Biochemist: The target is an HPt domain-containing protein from Campylobacterota: MKKIIRETEAIAYEHLKAFGFPEEQITPLVDRAKKDLQANLTKLEILLHEDTISIDEINNVLHALKGLLFNLGNHALAEKLNEIRSHLESDVALKEISQILFDET

The starting nanobody, numbered sequentially along its chain, is: QVQLQESGGGLVQPGGSLRLSCAASGSTVSKYNMGWYRQDPGKGRELVALIRPDGDTIYAGSVKGRFTISRDNAKNTVYLEMSSLKPEDTAVYYCNAHEGIRALGGPSFWGQGTQVTVSS

Modelled complex:
């Protein structure tokens, strides 16, 4: 499981508890969110390794990841992803995505 | 610089299996993101499966559960085991070695391709 999923899981438990969710509701919500995060991260990794790069598809996946992270309380990472989207056509943005999300250099 | 040679393609009936091999020379496969890509005539190449230096794998949704990428470092070879083959899997399959994320550009090394045809 990717580092950012583990980190977001910890944040999400505390975020939902602070919102007043009962414990029996938190666990299934976080489990579903972890699966959604993993699916979007896998889709993004595929897009970054295609022979032809689609900036539009990458942006759509980043938008979905941003929304998931924000709803789980990982606002710092969600805002960072949204910042990256503003210059997505640059090599700098693609390198930031790799480093932040996939631990690649 | 790495040189790649694919083998194992052929004609197979729907539901059949094939194992593709990608033998590498000039460098070790464990340095690279090693990928299998496929191409229909007149179209671009699409990613099928990738194995990272750390051994993690990713698969295109269309092949997940049916194809398995693997790496044998001692033989310096990457494999694609294909099962439950469908006519839409018909394509030329290419092996690729790339250091880092392909979206960033940089050197990619391709094999010559091997034809897989799935037909009754």
């Amino acid at each position: 499981m990717k580092k950012i999923i583990r980190e977001t899981e910890a944040i999400a438990y505390e975020h939902l508890k602070a919102f007043g969710f009962p414990e029996e509701q938190i666990t299934p919500l976080v489990d579903r969110a972890k699966k959604d995060l993993q699916a979007n991260l896998t889709k993004l990794e595929i897009l970054l390794h295609e022979d032809t790069i689609s900036i539009d598809e990458i942006n759509n996946v980043l938008h979905a990841l941003k929304g998931l992270l924000f709803n789980l309380g990982n606002h710092a990472l969600a805002e960072k992803l949204n910042e990256i989207r503003s210059h997505l056509e640059s090599d700098v943005a693609l390198k930031e995505i790799s480093q932040i999300l996939f631990d690649e250099t | 610089q790495v040189q790649l040679q694919e083998s194992g393609g052929g004609l197979v009936q729907p539901g059949g299996s094939l194992r593709l091999s990608c033998a590498a020379s000039g460098s070790t496969v464990s340095k690279y993101n090693m990928g299998w890509y496929r191409q229909d005539p007149g179209k671009g190449r699409e990613l099928v499966a990738l194995i990272r230096p750390d051994g993690d794998t990713i698969y295109a949704g269309s092949v997940k559960g049916r194809f398995t990428i693997s790496r044998d470092n001692a033989k310096n070879t990457v494999y694609l085991e294909m099962s439950s083959l469908k006519p839409e899997d018909t394509a030329v399959y290419y092996c690729n070695a790339h250091e880092g994320i392909r979206a960033l550009g940089g050197p990619s090394f391709w094999g010559q391709g091997t034809q897989v045809t799935v037909s009754s």

All structures and effects on binding here come from computation rather than measurement. What does p.Arg52His/p.Ala103Trp do to the binder?

Structural biologist: It is predicted to impair binding severely. In the starting design, our baseline, binder Arg52 forms salt bridges with target Glu45 and Glu104. Binder Ala103 rests against target Leu48 and Ile53, with a backbone hydrogen bond to Leu48. The mutant has no reliable placement, so lost charge and excess bulk are only possible explanations.

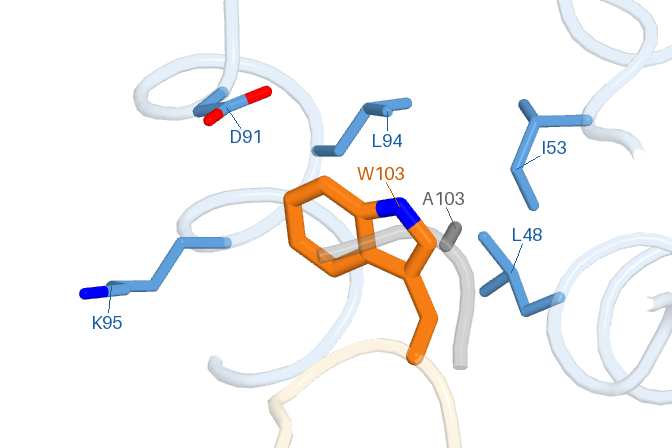
Binder p.Ala103Trp near target Leu48, Ile53 and Leu94, with the old side chain gray, the new one orange and target residues blue. Here and below, any dashes link polar atoms that lie close in one sampled model; only those that persist from model to model count as bonds in the text.

Biochemist: How does p.Ile101Ser/p.Ala103Tyr fare?

Structural biologist: Predicted affinity is far lower. In the baseline's CDR3, Ile101 touches target Leu48, His49, Ser98 and Glu104. Serine offers much less packing surface, and tyrosine may crowd the alanine's site, but the mutant's binding geometry is too uncertain to tell.

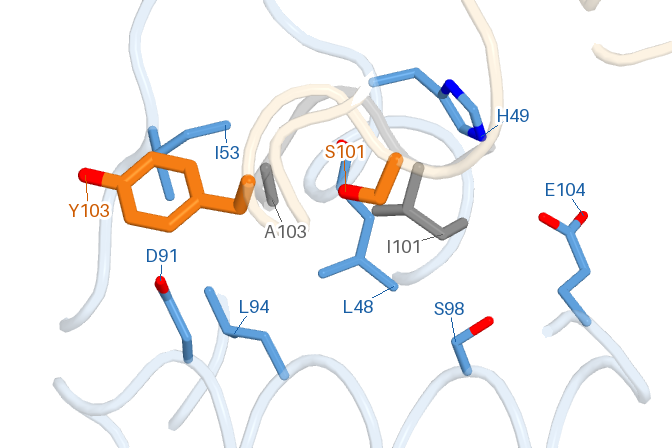
Binder p.Ile101Ser/p.Ala103Tyr superimposed on the baseline pose, near target Leu48, His49 and Ile53.

Biochemist: What about p.Leu50Pro/p.Tyr59Phe, in CDR2?

Structural biologist: That pair is predicted to be strongly deleterious. Binder Leu50 normally lies against target His49, while binder Tyr59 only grazes target Ile46. No dependable complex emerges. I suspect the proline, which can distort a beta strand.

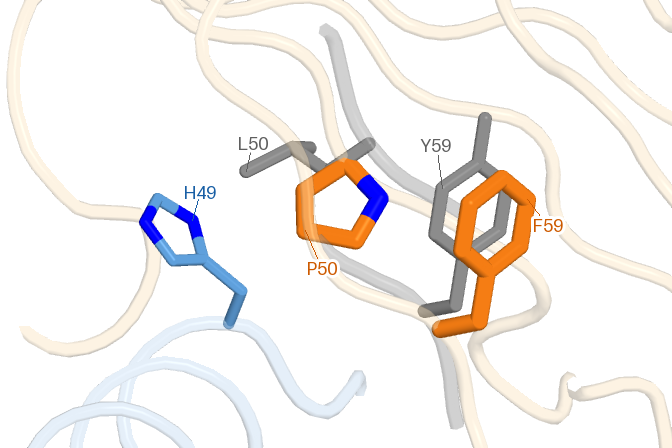
Binder p.Leu50Pro/p.Tyr59Phe with target His49.

Biochemist: And p.Arg52Lys/p.Gly100Asn?

Structural biologist: It is predicted to be neutral, so the baseline stays. Binder Lys52 keeps the salt bridge to target Glu45 but not the one to Glu104, suggesting that the latter is dispensable. Binder residue 100 hardly reaches target His49 either way, and that histidine trades contact with binder Asn33 for a hydrogen bond with binder His98.

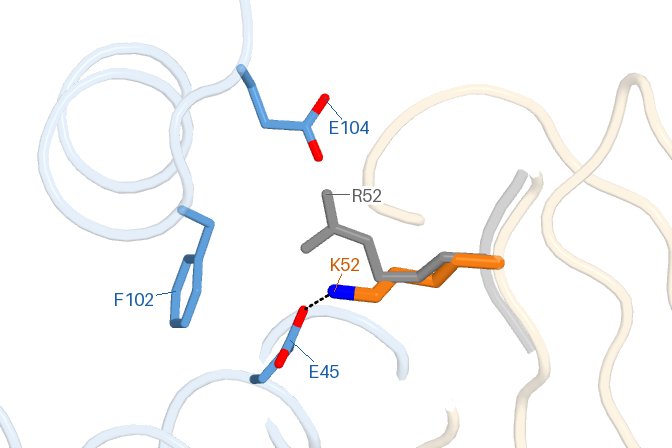
Binder p.Arg52Lys with target Glu45, Phe102 and Glu104.

Biochemist: What happens with p.Ile101Pro/p.Arg102Val?

Structural biologist: Predicted affinity is lower. Binder Pro101 still meets target Leu48 and His49, but exchanges Ser98 and Glu104 for Phe102. Binder Val102 gains a backbone hydrogen bond to target Leu48, yet lacks arginine's salt bridge to target Asp51. The losses may outweigh the gains, which include a salt bridge between binder Asp56 and target Lys2.

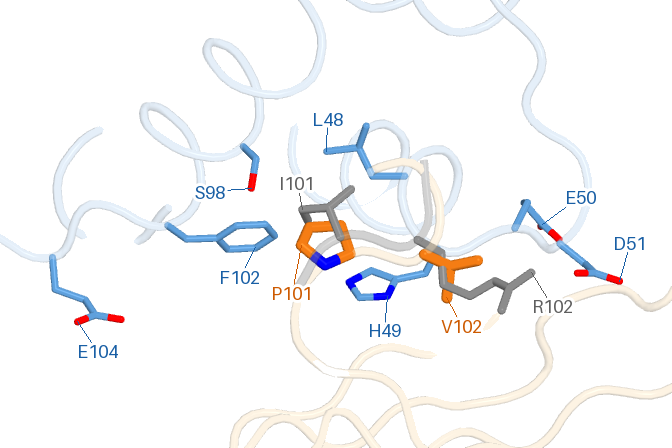
Binder p.Ile101Pro/p.Arg102Val with target Leu48, His49, Asp51 and Phe102.

Biochemist: Suppose the replacements are p.Leu50Glu/p.Ile101Glu.

Structural biologist: They are predicted to impair binding greatly. Both original side chains are hydrophobic and touch target His49. The mutant cannot be placed with confidence, but two carboxylates would plausibly be unwelcome beside a target surface already carrying Glu45, Glu50, Asp51 and Glu104.

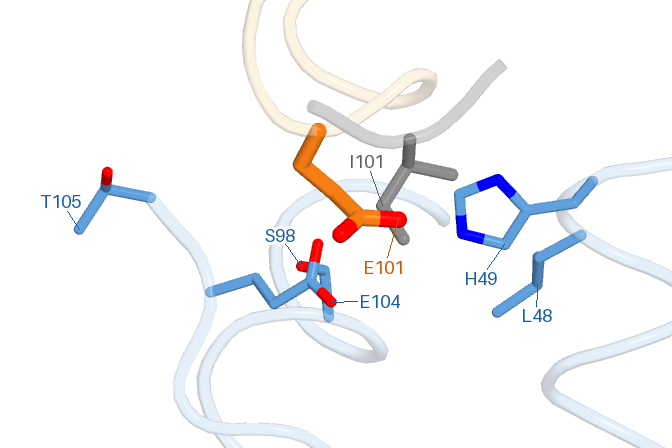
Binder p.Ile101Glu overlaid on the baseline pose, near target Leu48, His49, Ser98 and Glu104.

Biochemist: Where does p.Tyr59Leu/p.Ala103Phe land?

Structural biologist: This mutant is predicted to be deleterious. Binder residue 59 remains peripheral. Binder Phe103 reaches target Ile53 and Leu94, but gives up alanine's packing and backbone hydrogen bond with target Leu48. Binder Asn33 and Ile101 also lose target His49, although binder His98 now bonds to it. The ring may push CDR3 out of its close fit.

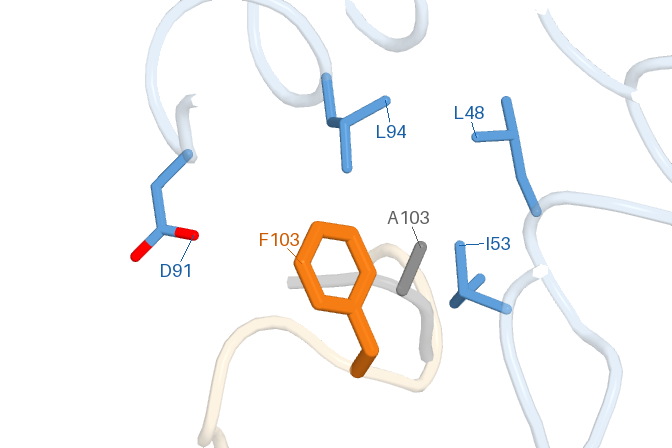
Binder p.Ala103Phe with target Leu48, Ile53 and Leu94.

Biochemist: What is the effect of p.Tyr59Pro/p.Ile101Arg?

Structural biologist: Predicted affinity is essentially unchanged, and neither replacement is kept. Binder Arg101 retains contact with target Leu48 and His49, adding a salt bridge to Glu45, a hydrogen bond to Ser98 and packing against Phe102. Binder Pro59 only skims the target. Position 101 apparently accepts a polar side chain large enough to pack, though the extra bonds bring no net gain here.

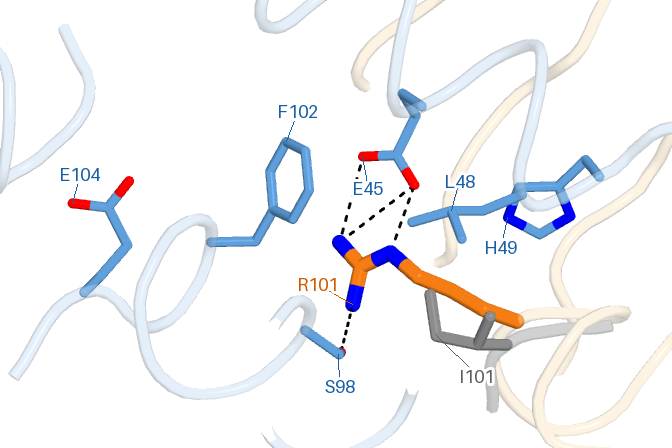
Binder p.Ile101Arg with target Glu45, Leu48, His49, Ser98 and Phe102.

Biochemist: How about p.Arg52Lys/p.Arg102Lys?

Structural biologist: It is predicted to improve binding and becomes the baseline. Binder Lys102 preserves the salt bridge to target Asp51 and adds a backbone hydrogen bond to Leu48. Binder Lys52 holds target Glu45, loses Glu104 and no longer sits near the like charge of target Lys2. Target His49 also swaps binder Asn33 and Ile101 for Leu47 and His98. Since p.Arg52Lys also appears in a neutral mutant, position 102 may matter more, but neither replacement is tested alone.

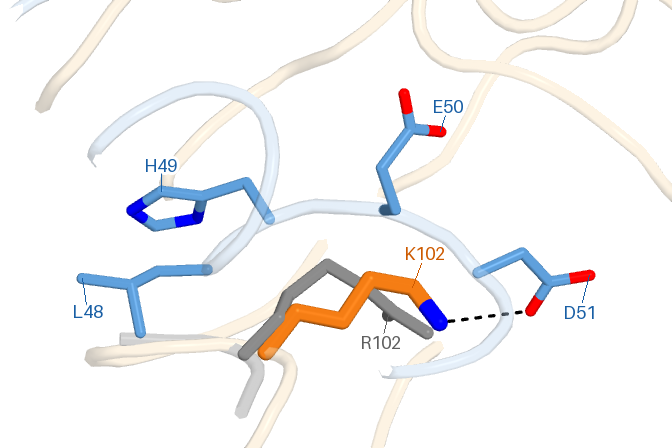
Binder p.Arg102Lys with target Leu48, His49 and Asp51.

Biochemist: From there, what does p.Ile58Leu/p.Ile101His do?

Structural biologist: Predicted affinity is higher, and both replacements carry forward. In the baseline, binder Ile101 touches target Leu48 and Ser98. Histidine keeps those, adds target Glu45, His49 and Phe102, and hydrogen bonds to Glu45 and Ser98. A ring with polar nitrogens seems suited to this mixed surface. Binder Leu58 keeps target Glu45 but loses Ile46, and its contribution cannot be separated.

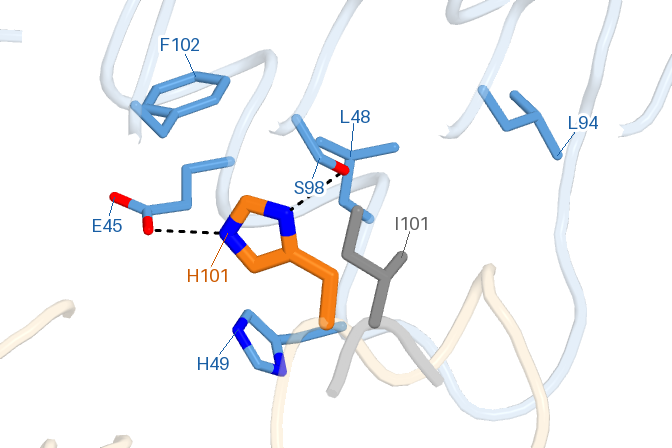
Binder p.Ile101His with target Glu45, Leu48, His49, Ser98 and Phe102.

Biochemist: What comes of p.Asn33Ser/p.Lys52Ile?

Structural biologist: The combination is predicted to be highly deleterious. Binder Ile52 cannot form lysine's salt bridge and scarcely reaches target Glu45, against which binder His101 also stops packing. In CDR1, the shorter Ser33 all but loses target His49. The missing charge pair is a likely cause.

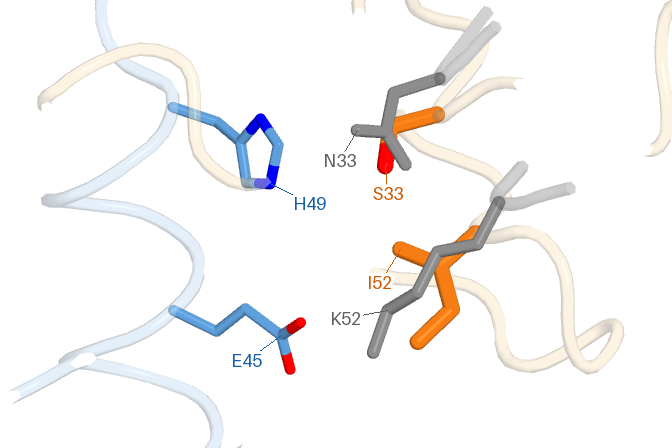
Binder p.Asn33Ser/p.Lys52Ile with target Glu45 and His49.

Biochemist: And p.Leu50Val/p.Asp56Pro?

Structural biologist: These are predicted to be neutral, leaving the baseline as it is. Binder Val50 sits against target His49 as leucine does, so a smaller aliphatic group seems adequate. Binder residue 56 makes no lasting target contact in either form.

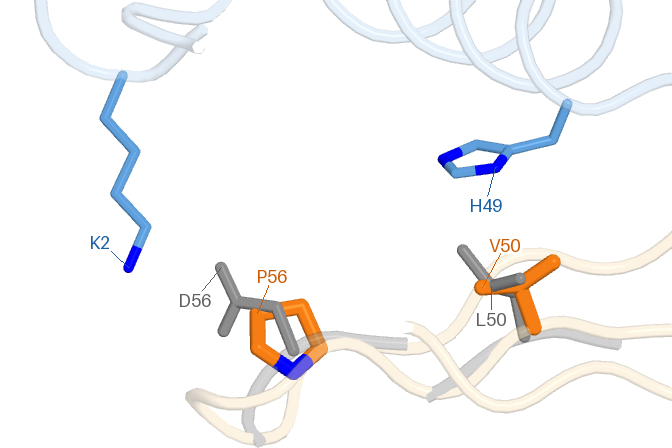
Binder p.Leu50Val/p.Asp56Pro with target Lys2 and His49.

Biochemist: What is the prediction for p.Lys52Ala/p.Asp56Tyr?

Structural biologist: Predicted affinity is much lower. Binder Tyr56 makes new hydrogen bonds to target Lys2 and Glu45, but binder Ala52 loses the Glu45 salt bridge, and binder His101 loses its packing there too. I infer that a neutral hydrogen bond donor is a poor substitute for a positive charge beside this glutamate.

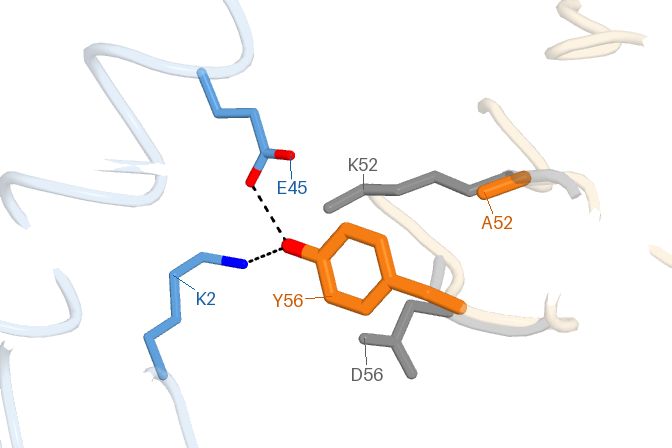
Binder p.Lys52Ala/p.Asp56Tyr with target Lys2 and Glu45.

Biochemist: How does p.Lys52Asn/p.Ala103Tyr compare with the baseline?

Structural biologist: It is predicted to impair binding sharply. It removes the charge facing target Glu45 and puts a large ring where alanine fits against target Leu48 and Ile53. Either could be responsible, and there is no trustworthy pose from which to read new contacts.

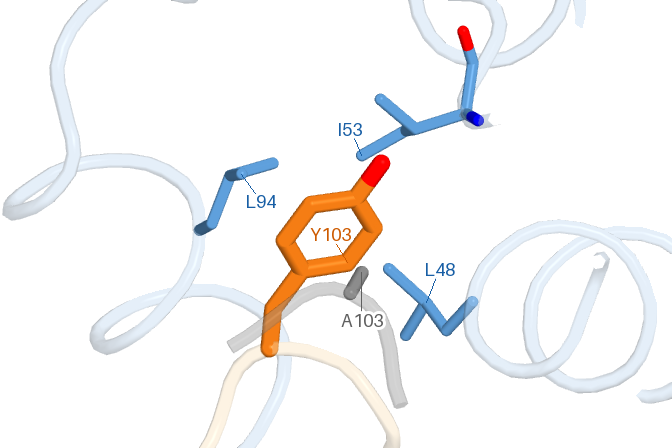
Binder p.Ala103Tyr superimposed on the baseline pose, near target Leu48, Ile53 and Leu94.

Biochemist: What about p.Asn33Thr/p.Leu58Lys?

Structural biologist: Here predicted affinity is lower. Binder Thr33 maintains the contact with target His49. Binder Lys58, however, gives up leucine's packing against target Glu45 and merely brushes it and nearby residues, forming no salt bridge. Binder Asp56 also ends up near that glutamate's like charge. Positive charge seems useful only when well positioned.

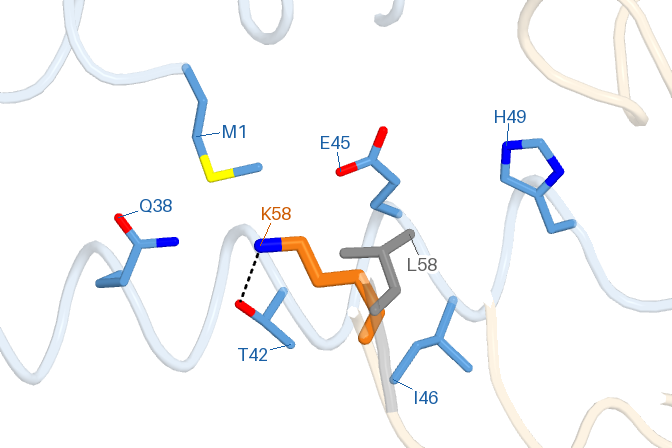
Binder p.Leu58Lys with target Thr42, Glu45 and Ile46.

Biochemist: What happens with p.Tyr59Phe/p.Glu99Thr?

Structural biologist: This mutant is predicted to be beneficial and becomes the baseline. The contacts don't readily explain why: binder residue 59 still only grazes target Ile46, and binder residue 99 has no stable contact before or after. Elsewhere, binder His98 replaces Asn33 against target His49 and hydrogen bonds to it, while binder His101 releases target Glu45. Removing a negative charge may help against this acidic site.

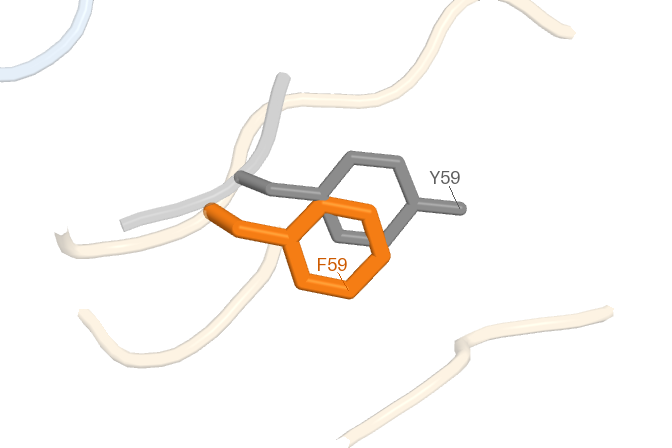
Binder p.Tyr59Phe, with no target residue near enough to be drawn.

Biochemist: How does p.Lys102Ser/p.Ala103Lys fare?

Structural biologist: It is predicted to impair binding. The salt bridge to target Asp51 passes from binder position 102 to 103, but Ser102 lacks the backbone hydrogen bond to target Leu48, and Lys103 lacks alanine's packing against target Leu48 and Ile53. Binder His101 also stops packing against target Leu48 and His49. Preserving the charge pair appears insufficient when the loop rearranges.

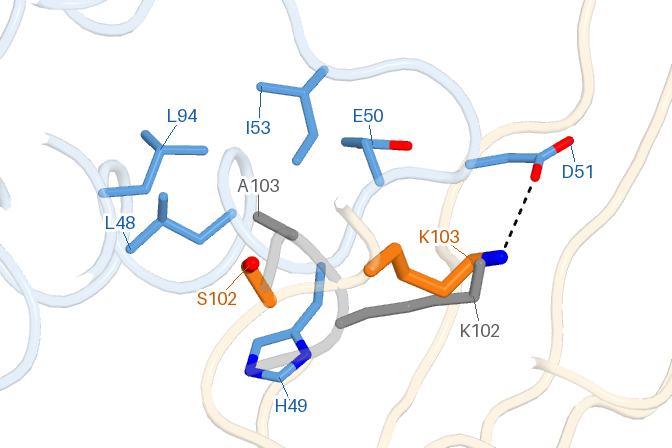
Binder p.Lys102Ser/p.Ala103Lys with target Leu48, His49, Asp51 and Ile53.

Biochemist: And p.Leu50Tyr/p.Phe59Pro?

Structural biologist: Predicted affinity is far lower. Binder Tyr50 keeps contact with target His49 and adds a hydrogen bond, but binder His98 loses its hold on that histidine, and binder Tyr37 comes away from target Glu50. Binder Pro59 remains marginal to the interface. Because that proline also occurs in a neutral mutant, tyrosine's bulk is the likelier cause.

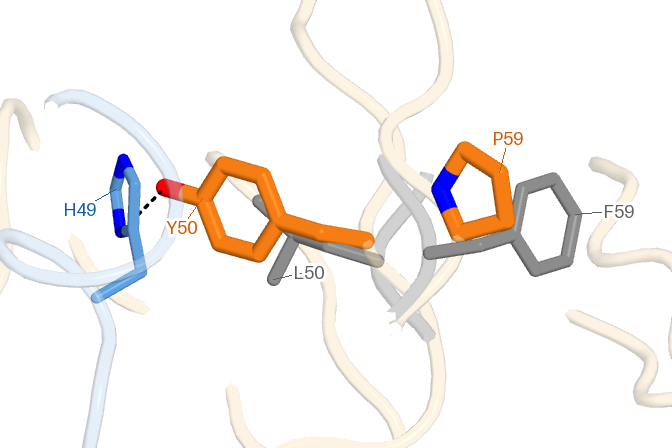
Binder p.Leu50Tyr/p.Phe59Pro with target His49.

Biochemist: What does p.Leu50Asp/p.Lys102Val do?

Structural biologist: It is predicted to be severely deleterious. The binder's hydrophobic contact with target His49 gives way to an acid, and the lysine pairing with target Asp51 disappears. The mutant's pose is unresolved, but both replacements make the binder more negative, which probably suits this surface poorly.

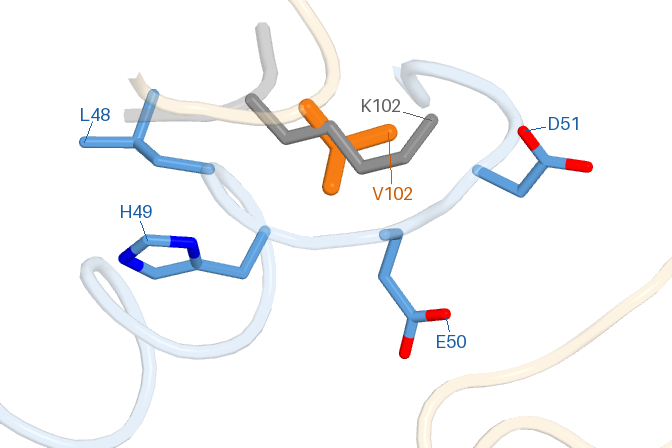
Binder p.Lys102Val overlaid on the baseline pose, near target Leu48, His49 and Asp51.

Biochemist: Which design is best overall?

Structural biologist: The one carrying p.Arg52Lys/p.Ile58Leu/p.Tyr59Phe/p.Glu99Thr/p.Ile101His/p.Arg102Lys. Its predicted affinity is far higher than the starting design's, and its interface is modelled with confidence. Its sequence is: QVQLQESGGGLVQPGGSLRLSCAASGSTVSKYNMGWYRQDPGKGRELVALIKPDGDTLFAGSVKGRFTISRDNAKNTVYLEMSSLKPEDTAVYYCNAHTGHKALGGPSFWGQGTQVTVSS

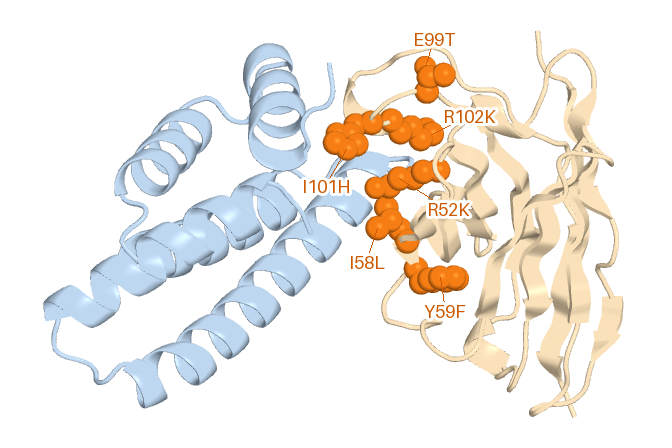
The whole final complex, with the target pale blue, the binder pale orange and side chains that differ from the start as orange spheres.

Biochemist: So what does this target want from a binder?

Structural biologist: The predictions favor well-placed positive charges around close packing on target Leu48 and His49. Binder Lys52 pairs with target Glu45, while binder Lys102 and framework Arg45 pair with target Asp51. At binder position 101 they favor histidine, which both packs and hydrogen bonds to target Ser98. At 103 they favor alanine, whose small size probably lets the CDR3 backbone bond to target Leu48.

Binder position 50 does best with an aliphatic residue, leucine or valine, against target His49, which binder His98 also holds. Binder Leu58 packs against target Glu45. The binder's Tyr37, Leu47, Leu104 and Trp110 complete the interface, though no mutant tests them.

The predictions disfavor removing the positive charge at binder 52 or 102, enlarging 103, putting proline, tyrosine or an acid at 50, and putting serine, proline or glutamate at 101. Because the replacements all come in pairs, these preferences are inferences, firmest where the same pattern recurs with different partners.